# Interface substitutions in a minibinder against MraZ

The target is the bacterial transcriptional regulator MraZ.

Target sequence: MFLGQYEHSIDEKGRLTIPAKYRELLSDGAFITEGFDQNLMVLTSSAFTTISDRVNRMSMTDPTVRELKRMMFGRANQAEIDKAGRMLIPAYLRESAQLKTNIVVVGMGDYFEIWSSENWEHQNQHTSDSEANSRRFAAFDLSVR

Starting binder sequence: MTPEELLVELNEFAEDVRRDFFRRLWEVAFEEVRNIEAGGDPARQAEIDRKLAAIIEEFREDLQAKARIERRIRAKIRAQQ

Here is the predicted structure of the unmutated complex.
Amino acid sequence: MFLGQYEHSIDEKGRLTIPAKYRELLSDGAFITEGFDQNLMVLTSSAFTTISDRVNRMSMTDPTVRELKRMMFGRANQAEIDKAGRMLIPAYLRESAQLKTNIVVVGMGDYFEIWSSENWEHQNQHTSDSEANSRRFAAFDLSVR
Amino acid sequence: MTPEELLVELNEFAEDVRRDFFRRLWEVAFEEVRNIEAGGDPARQAEIDRKLAAIIEEFREDLQAKARIERRIRAKIRAQQ
Repeated sequence: MFLGQYEHSIDEKGRLTIPAKYRELLSDGAFITEGFDQNLMVLTSSAFTTISDRVNRMSMTDPTVRELKRMMFGRANQAEIDKAGRMLIPAYLRESAQLKTNIVVVGMGDYFEIWSSENWEHQNQHTSDSEANSRRFAAFDLSVR
Repeated sequence: MTPEELLVELNEFAEDVRRDFFRRLWEVAFEEVRNIEAGGDPARQAEIDRKLAAIIEEFREDLQAKARIERRIRAKIRAQQ
């Protein structure tokens, strides 16, 4: 299981030191993709392979399946941890998550997240903004129903 | 609210729907990995298969609904001209 919260930095080449306890969990490889909250998600090869195998068996003539594949595979990258315990984060993913020098790694049980320190701080202060989104959903419902 | 404002709101709602779909998809994927690691209970695997199919079908319906609503809003924008 991926547990805990770790403050780290990313180097100029885009490499992030992975917590030592996480390295054995990623021994069979890792995948990195966009997360759900302007962050990144790092998965074991077994997790990524499990769902990708099912998606790859779906009909390519289904537009919904093609959209799903673009979401899953178009932004994902296979990554390995080097002998120094560092993972290279591709530039497009660093840009997507607005990563700068200061990083927070957060264990989520079955996967872990990579956050800029700034976005992690903002997430912890985010609860009041959900009411604004609820008002917009309510207005949308009235307009389209 | 103007039709232009409705289109912006529709796109924001659609993005929330997409994000929720992706989150739910990965939750099922993690359930499947755990079932495999536990030896692969066929009854649990069947439940996982049903959840995945339902999530994908719901997403298909949501994409179709979004497309229909968007066409109606864009028609209203054109009617203003």

All structures and binding effects described here are computed predictions, not experimental observations.

## 1. Glu9Ile + Arg60Tyr

Glu9Ile + Arg60Tyr is predicted to bind worse than the starting design, which remains the incumbent. On the binder's second helix, Arg60 forms a salt bridge with target Asp62 and rests against Thr64, whereas tyrosine only grazes Thr64. Ile9, on the first helix, gains packing against target Phe140. This apparently fails to offset the missing charge pair and lost contacts with target Met71 and Met72, although neither substitution is tested alone.

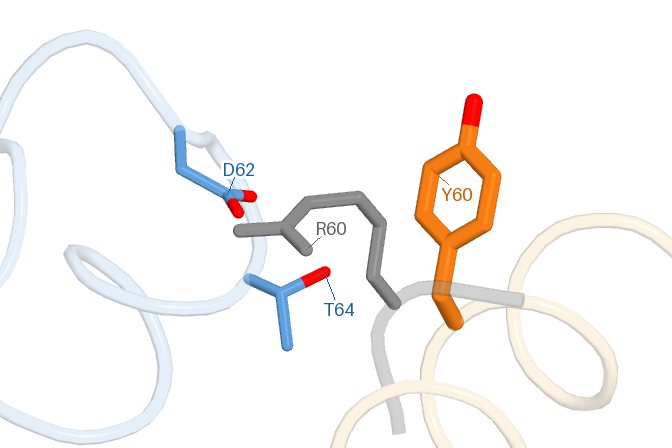
Arg60Tyr beside target Asp62 and Thr64, with the old side chain in gray, the new in orange and target residues in blue. Dashes in these pictures mark polar contacts in a single prediction; the text counts only contacts that most of the models share.

## 2. Arg23Asn + Ile56Leu

Arg23Asn + Ile56Leu performs about as well as the incumbent in silico and is not retained. Asn23 still meets target Phe36, and Leu56, an isomer of the residue it replaces, still meets target Met58. These preserved contacts may explain the tolerance, even though binder Phe21 and Phe22 lose some packing.

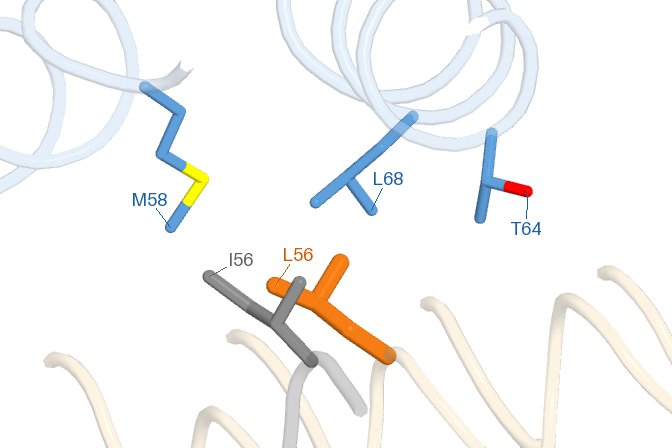
Ile56Leu with target Met58, Thr64 and Leu68.

## 3. Leu6Asn + Glu12Gln

Leu6Asn + Glu12Gln is computed to be roughly neutral, so the incumbent stands. Near the binder's N-terminus, Asn6 exchanges leucine's glancing contact with target Ser143 for packing against Val144. Position 12 makes no persistent contact with either side chain, and both positions appear peripheral.

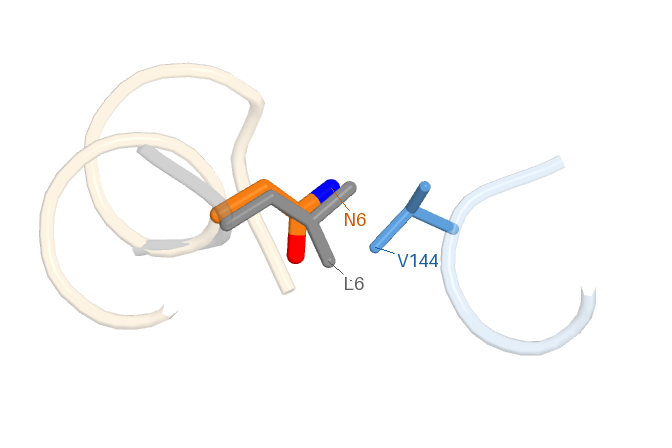
Leu6Asn near target Val144, with the old binder superimposed on the new pose.

## 4. Arg18Lys + Phe22Thr

Arg18Lys + Phe22Thr outperforms the incumbent in silico, and both substitutions are carried forward. Midway along the first helix, Lys18 keeps arginine's contact with target Met71 and adds packing and a salt bridge with Glu67. Thr22 only brushes the target, where phenylalanine lay against Phe36, Met71 and Met72. The new charge pair may outweigh the lost packing, or the smaller residue may relieve crowding; the variant does not separate these explanations.

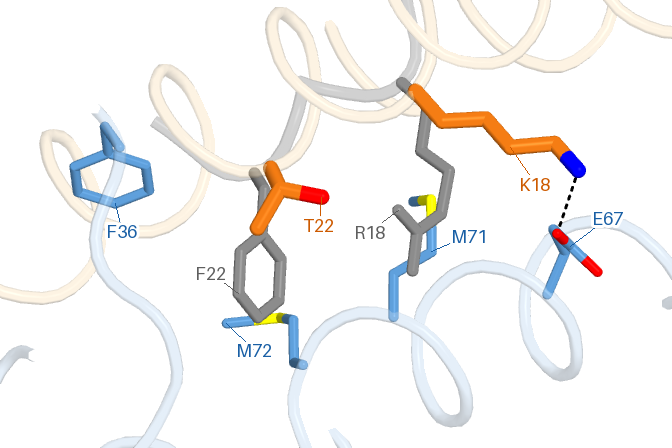
Arg18Lys + Phe22Thr with target Phe36, Glu67, Met71 and Met72.

## 5. Phe21Asp

Phe21Asp is predicted to bind far better and becomes the incumbent. In the preceding design, Phe21 does little more than skim target Asn133. Aspartate instead forms a salt bridge with Arg136 in a target loop, while binder Leu10 and Ala14 gain contacts with target Phe140 and Phe137, respectively. The gain belongs to this substitution alone, and probably comes from replacing an underused hydrophobic ring with a complementary charge.

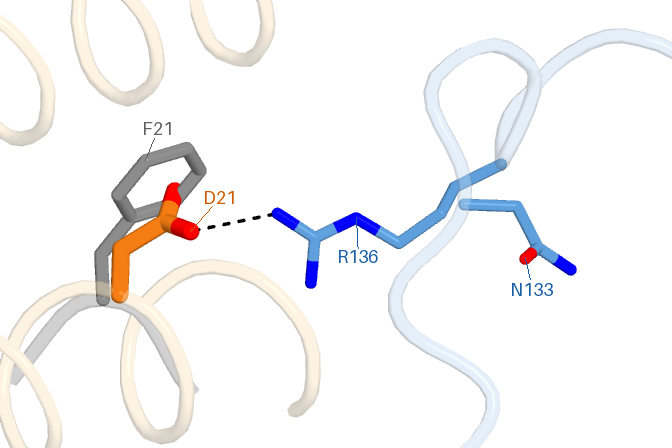
Phe21Asp beside target Asn133 and Arg136.

## 6. Arg23Trp + Asp62Glu

Arg23Trp + Asp62Glu is computed to be strongly unfavorable and is discarded. Trp23 extends from target Phe36 to Met41 and Tyr111. However, lengthening the binder's Asp62 to glutamate removes its salt bridge with target Arg136, and binder Leu10 and Ala14 lose contact with target Phe137. Preserving a charge thus need not preserve its pairing, although the bulky tryptophan may also contribute to the decline.

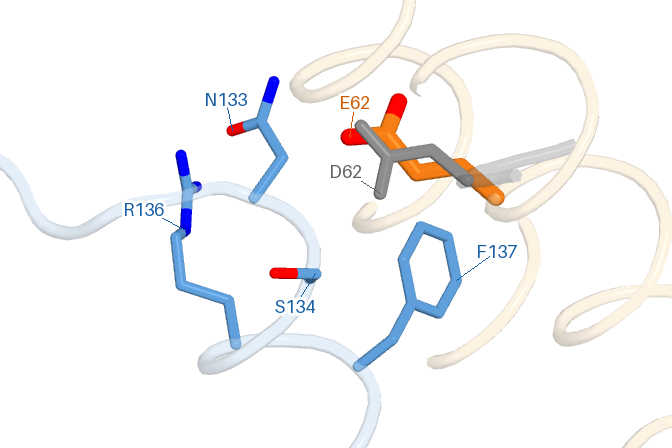
Binder Asp62Glu with target Asn133, Ser134, Arg136 and Phe137.

## 7. Leu6Val

Leu6Val leaves predicted binding essentially unchanged and is not adopted. Leucine rests against target Ser143, while the shorter valine makes only marginal contact with Phe140, Ser143 and Val144. As with asparagine in variant 3, the details of packing at this end of the helix seem to matter little.

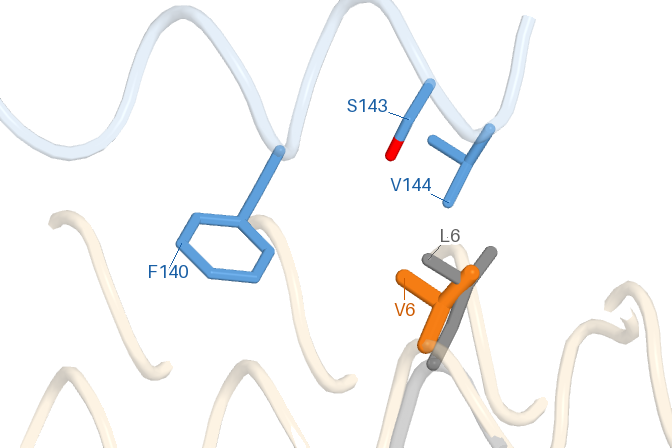
Leu6Val near target Phe140, Ser143 and Val144.

## 8. Glu32Val + Ile36Met

Glu32Val + Ile36Met underperforms the incumbent by a wide margin in silico. Late in the first helix, Glu32 lies along target Arg54 and pairs with its charge. Valine does neither and scarcely reaches target Thr50. Met36 meets Thr50 more fully than isoleucine does, so the lost salt bridge is the more plausible cause, though it is not isolated.

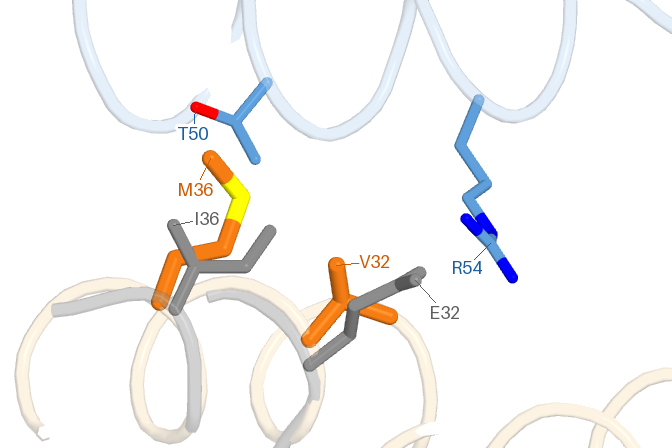
Glu32Val + Ile36Met with target Thr50 and Arg54.

## 9. Val33Met + Ala65Met

With Val33Met + Ala65Met, the design is predicted to bind worse, and the incumbent is kept. Val33 fits against Ala47, Thr50 and Ile51 on a target helix; the longer methionine gives up Ile51 and reaches Asp110. Met65 maintains alanine's contact with target Phe137, but binder Asp21 loses its salt bridge with target Arg136. Either disturbance could account for the result.

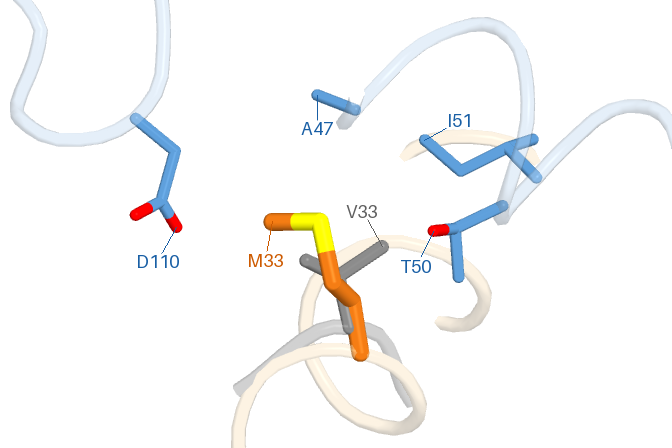
Val33Met with target Ala47, Thr50, Ile51 and Asp110.

## 10. Phe59Met

Phe59Met is computed to be unfavorable and is not retained. From the second helix, Phe59 covers target Thr64, Glu67 and Leu68. Methionine trades Glu67 for target Met71, which in turn loses contact with binder Thr22. A broad, rigid ring probably fits this helical surface better than a flexible chain, even though both are hydrophobic.

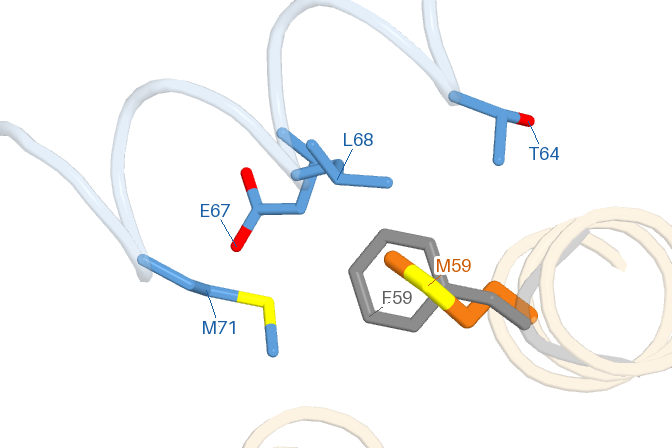
Phe59Met against target Thr64, Glu67, Leu68 and Met71.

## 11. Phe13Tyr + Phe30Asn

Phe13Tyr + Phe30Asn is predicted to bind far worse than the incumbent. Tyr13 preserves packing against target Arg136, Phe137 and Phe140 and adds a hydrogen bond to the Arg136 backbone. Binder Phe30 spans target Met41, Leu43, Ile51, Asp110 and Tyr111, of which asparagine retains only Asp110. Uncovering this largely hydrophobic patch is the likelier source of the loss.

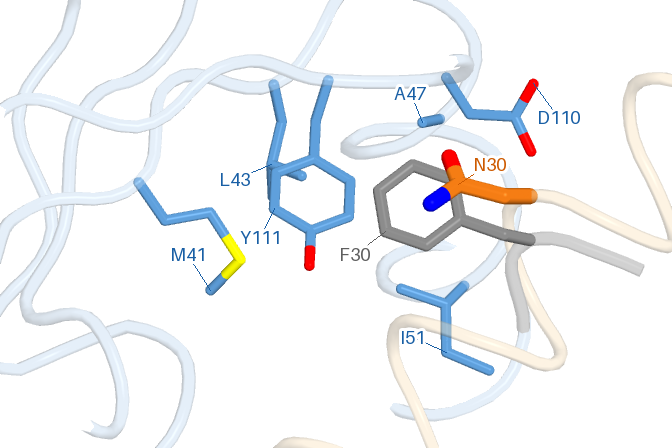
Phe30Asn with target Met41, Leu43, Ala47, Ile51, Asp110 and Tyr111.

## 12. Arg23Trp + Phe59Met

In silico, Arg23Trp + Phe59Met underperforms severely and is set aside. Met59 again lacks the contact with target Glu67. Trp23 stays against target Phe36 and forms a hydrogen bond to the Gly35 backbone, but binder Phe30 and Val33 both lose target Ile51. Because the penalty exceeds that of Phe59Met alone, tryptophan appears to add a cost, perhaps by disturbing neighboring packing.

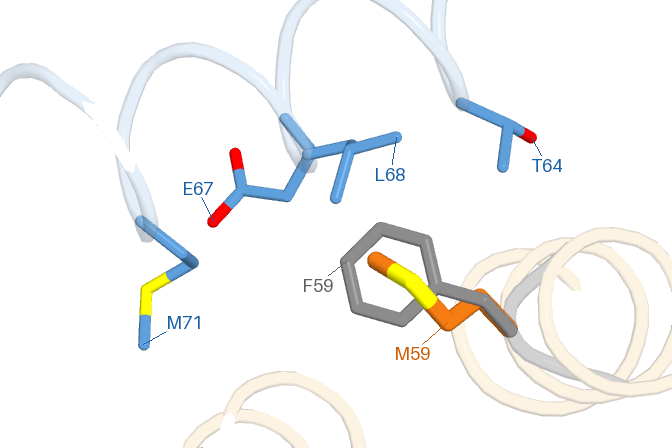
Phe59Met in this variant, with target Thr64, Glu67, Leu68 and Met71.

## 13. Arg24Tyr + Ile73Lys

Arg24Tyr + Ile73Lys is computed to be highly unfavorable, leaving the incumbent in place. Tyr24 removes a positive charge close to target Arg136 but finds no lasting contact, and Lys73 forfeits isoleucine's packing against target Val144. The binder shifts, with Leu6 and Leu10 disengaging from the target's C-terminal segment. Any relief of repulsion seems to be outweighed by the lost packing, though either substitution could drive the shift.

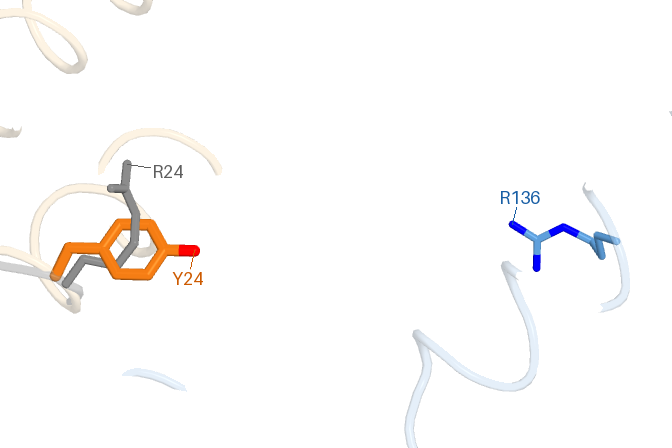
Arg24Tyr beside target Arg136.

## 14. Leu10Gly

Leu10Gly underperforms the incumbent in silico. Leucine sits against target Phe137 and Phe140, whereas glycine hardly reaches Phe140. Binder Phe13 and Ala14 also lose target Phe137, and a new salt bridge from binder Asp16 to target Arg136 does not compensate. Glycine probably costs both hydrophobic contact and helix stability.

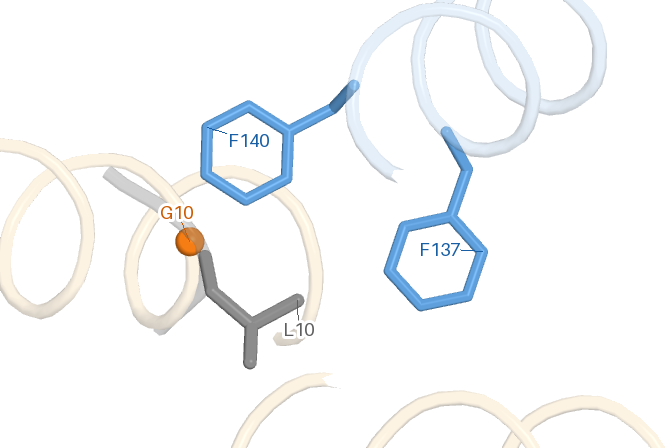
Leu10Gly with target Phe137 and Phe140.

## 15. Lys66Phe

Lys66Phe is predicted to bind about as well as the incumbent and is not carried forward. Both side chains contact target Phe137 from the second helix, but with phenylalanine present, binder Leu10, Ala14 and Val17 lose that residue. The ring may simply redistribute packing around an already covered site.

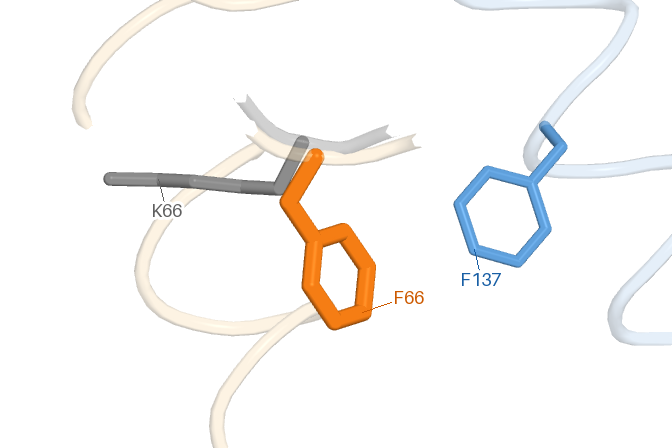
Lys66Phe beside target Phe137.

## 16. Trp26Tyr + Phe30Val

Predicted binding is far worse for Trp26Tyr + Phe30Val, and the incumbent stands. Trp26 sits among target Phe36, Met41, Phe48, Ile51 and Met72. Tyrosine loses Met41 and Phe48 while gaining Leu43 and a hydrogen bond to the Met72 backbone. Val30, like Asn30 earlier, keeps only target Asp110. This suggests that the patch needs bulk as well as hydrophobicity, although each substitution's share is unresolved.

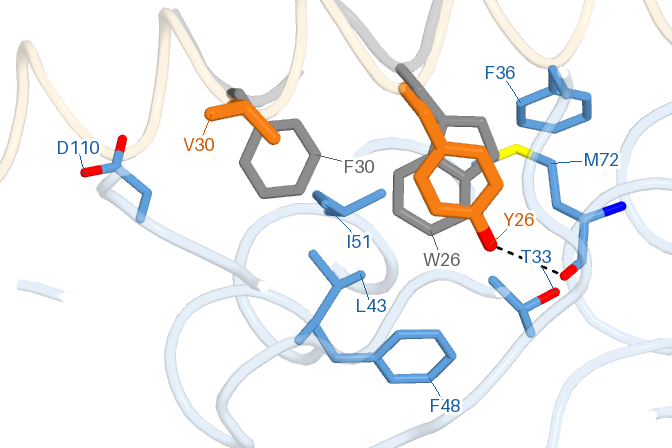
Trp26Tyr + Phe30Val with target Thr33, Phe36, Leu43, Phe48, Ile51, Met72 and Asp110.

## 17. Leu25Phe + Ala65Gln

Leu25Phe + Ala65Gln is computed to be favorable and becomes the incumbent. Phe25 retains leucine's contacts with target Leu68 and Met72 and extends to Val55 and Met58, while binder Ile56 relinquishes Met58. Gln65 meets target Phe137, as alanine does. Fuller occupation of the hydrophobic surface by the ring is a reasonable explanation, but glutamine may also contribute.

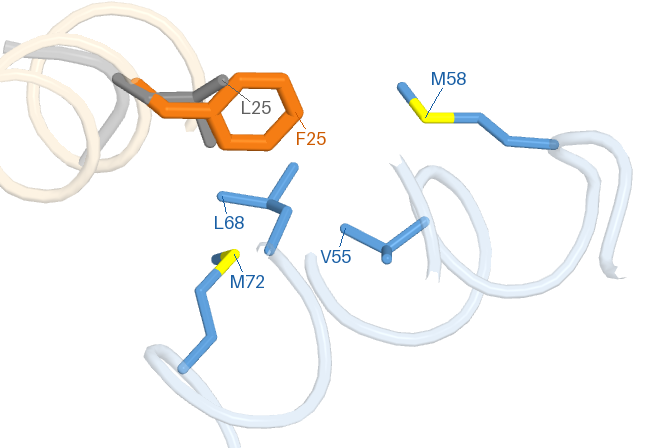
Leu25Phe among target Val55, Met58, Leu68 and Met72.

## 18. Phe13Leu + Ile69Thr

Phe13Leu + Ile69Thr roughly matches the incumbent in silico and is not adopted. Both positions lose target Phe137 but keep Phe140, and Thr69 forms a hydrogen bond with target Asp141. Binder Asp16 also replaces Asp20 as a partner of target Arg136. The new polar contacts may balance the reduced packing.

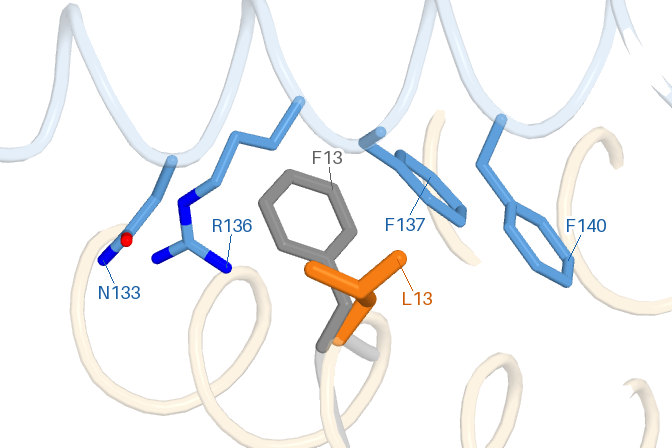
Phe13Leu with target Asn133, Arg136, Phe137 and Phe140.

## 19. Phe13Tyr + Ala14Thr

Phe13Tyr + Ala14Thr has little computed effect, so the incumbent is unchanged. Tyr13 again keeps the ring's contacts and adds a hydrogen bond to the backbone of target Arg136, while Thr14 meets target Phe137 more lightly than alanine does. This tolerance of tyrosine supports the inference that Phe30Asn causes most of the loss in variant 11.

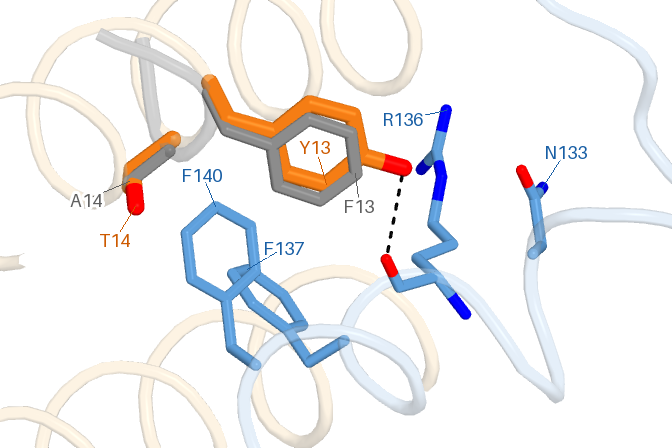
Phe13Tyr + Ala14Thr with target Asn133, Arg136, Phe137 and Phe140.

## The final design and the preferences of MraZ

The best design is variant 17, which carries Arg18Lys + Phe21Asp + Phe22Thr + Leu25Phe + Ala65Gln. It is predicted to bind far better than the starting design, and its interface is modelled with confidence.

Final binder sequence: MTPEELLVELNEFAEDVKRDDTRRFWEVAFEEVRNIEAGGDPARQAEIDRKLAAIIEEFREDLQQKARIERRIRAKIRAQQ

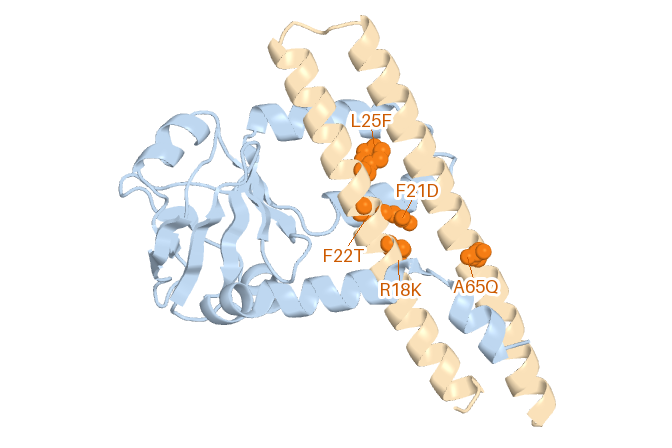
The final complex, with the target in pale blue, the binder in pale orange and side chains that differ from the start as orange spheres.

The predictions favor a core of large aromatic side chains. Binder Trp26 and Phe30 cover the target patch around Met41, Leu43 and Ile51, while binder Phe25 and Phe59 occupy the surface around target Leu68. A compact valine appears to suit binder position 33. The target's C-terminal Phe137, Phe140 and Val144 seem to call for hydrophobic partners, most clearly binder Leu10 and possibly Ile73.

Around this core, the predictions favor complementary charges of suitable reach. The clearest case is binder Asp21 opposite target Arg136. Paired substitutions give less direct support to binder Asp62 facing the same arginine, Glu32 facing target Arg54, Lys18 facing target Glu67 (alongside a small residue at binder position 22), and Arg60 facing target Asp62.

Binder positions 6 and 66 tolerate the replacements tested, as do 12, 13, 14, 56 and 69 within paired variants. The predictions argue against shrinking the aromatic core, breaking these salt bridges, or placing glycine at position 10 or tryptophan at position 23, even when such changes create new contacts elsewhere.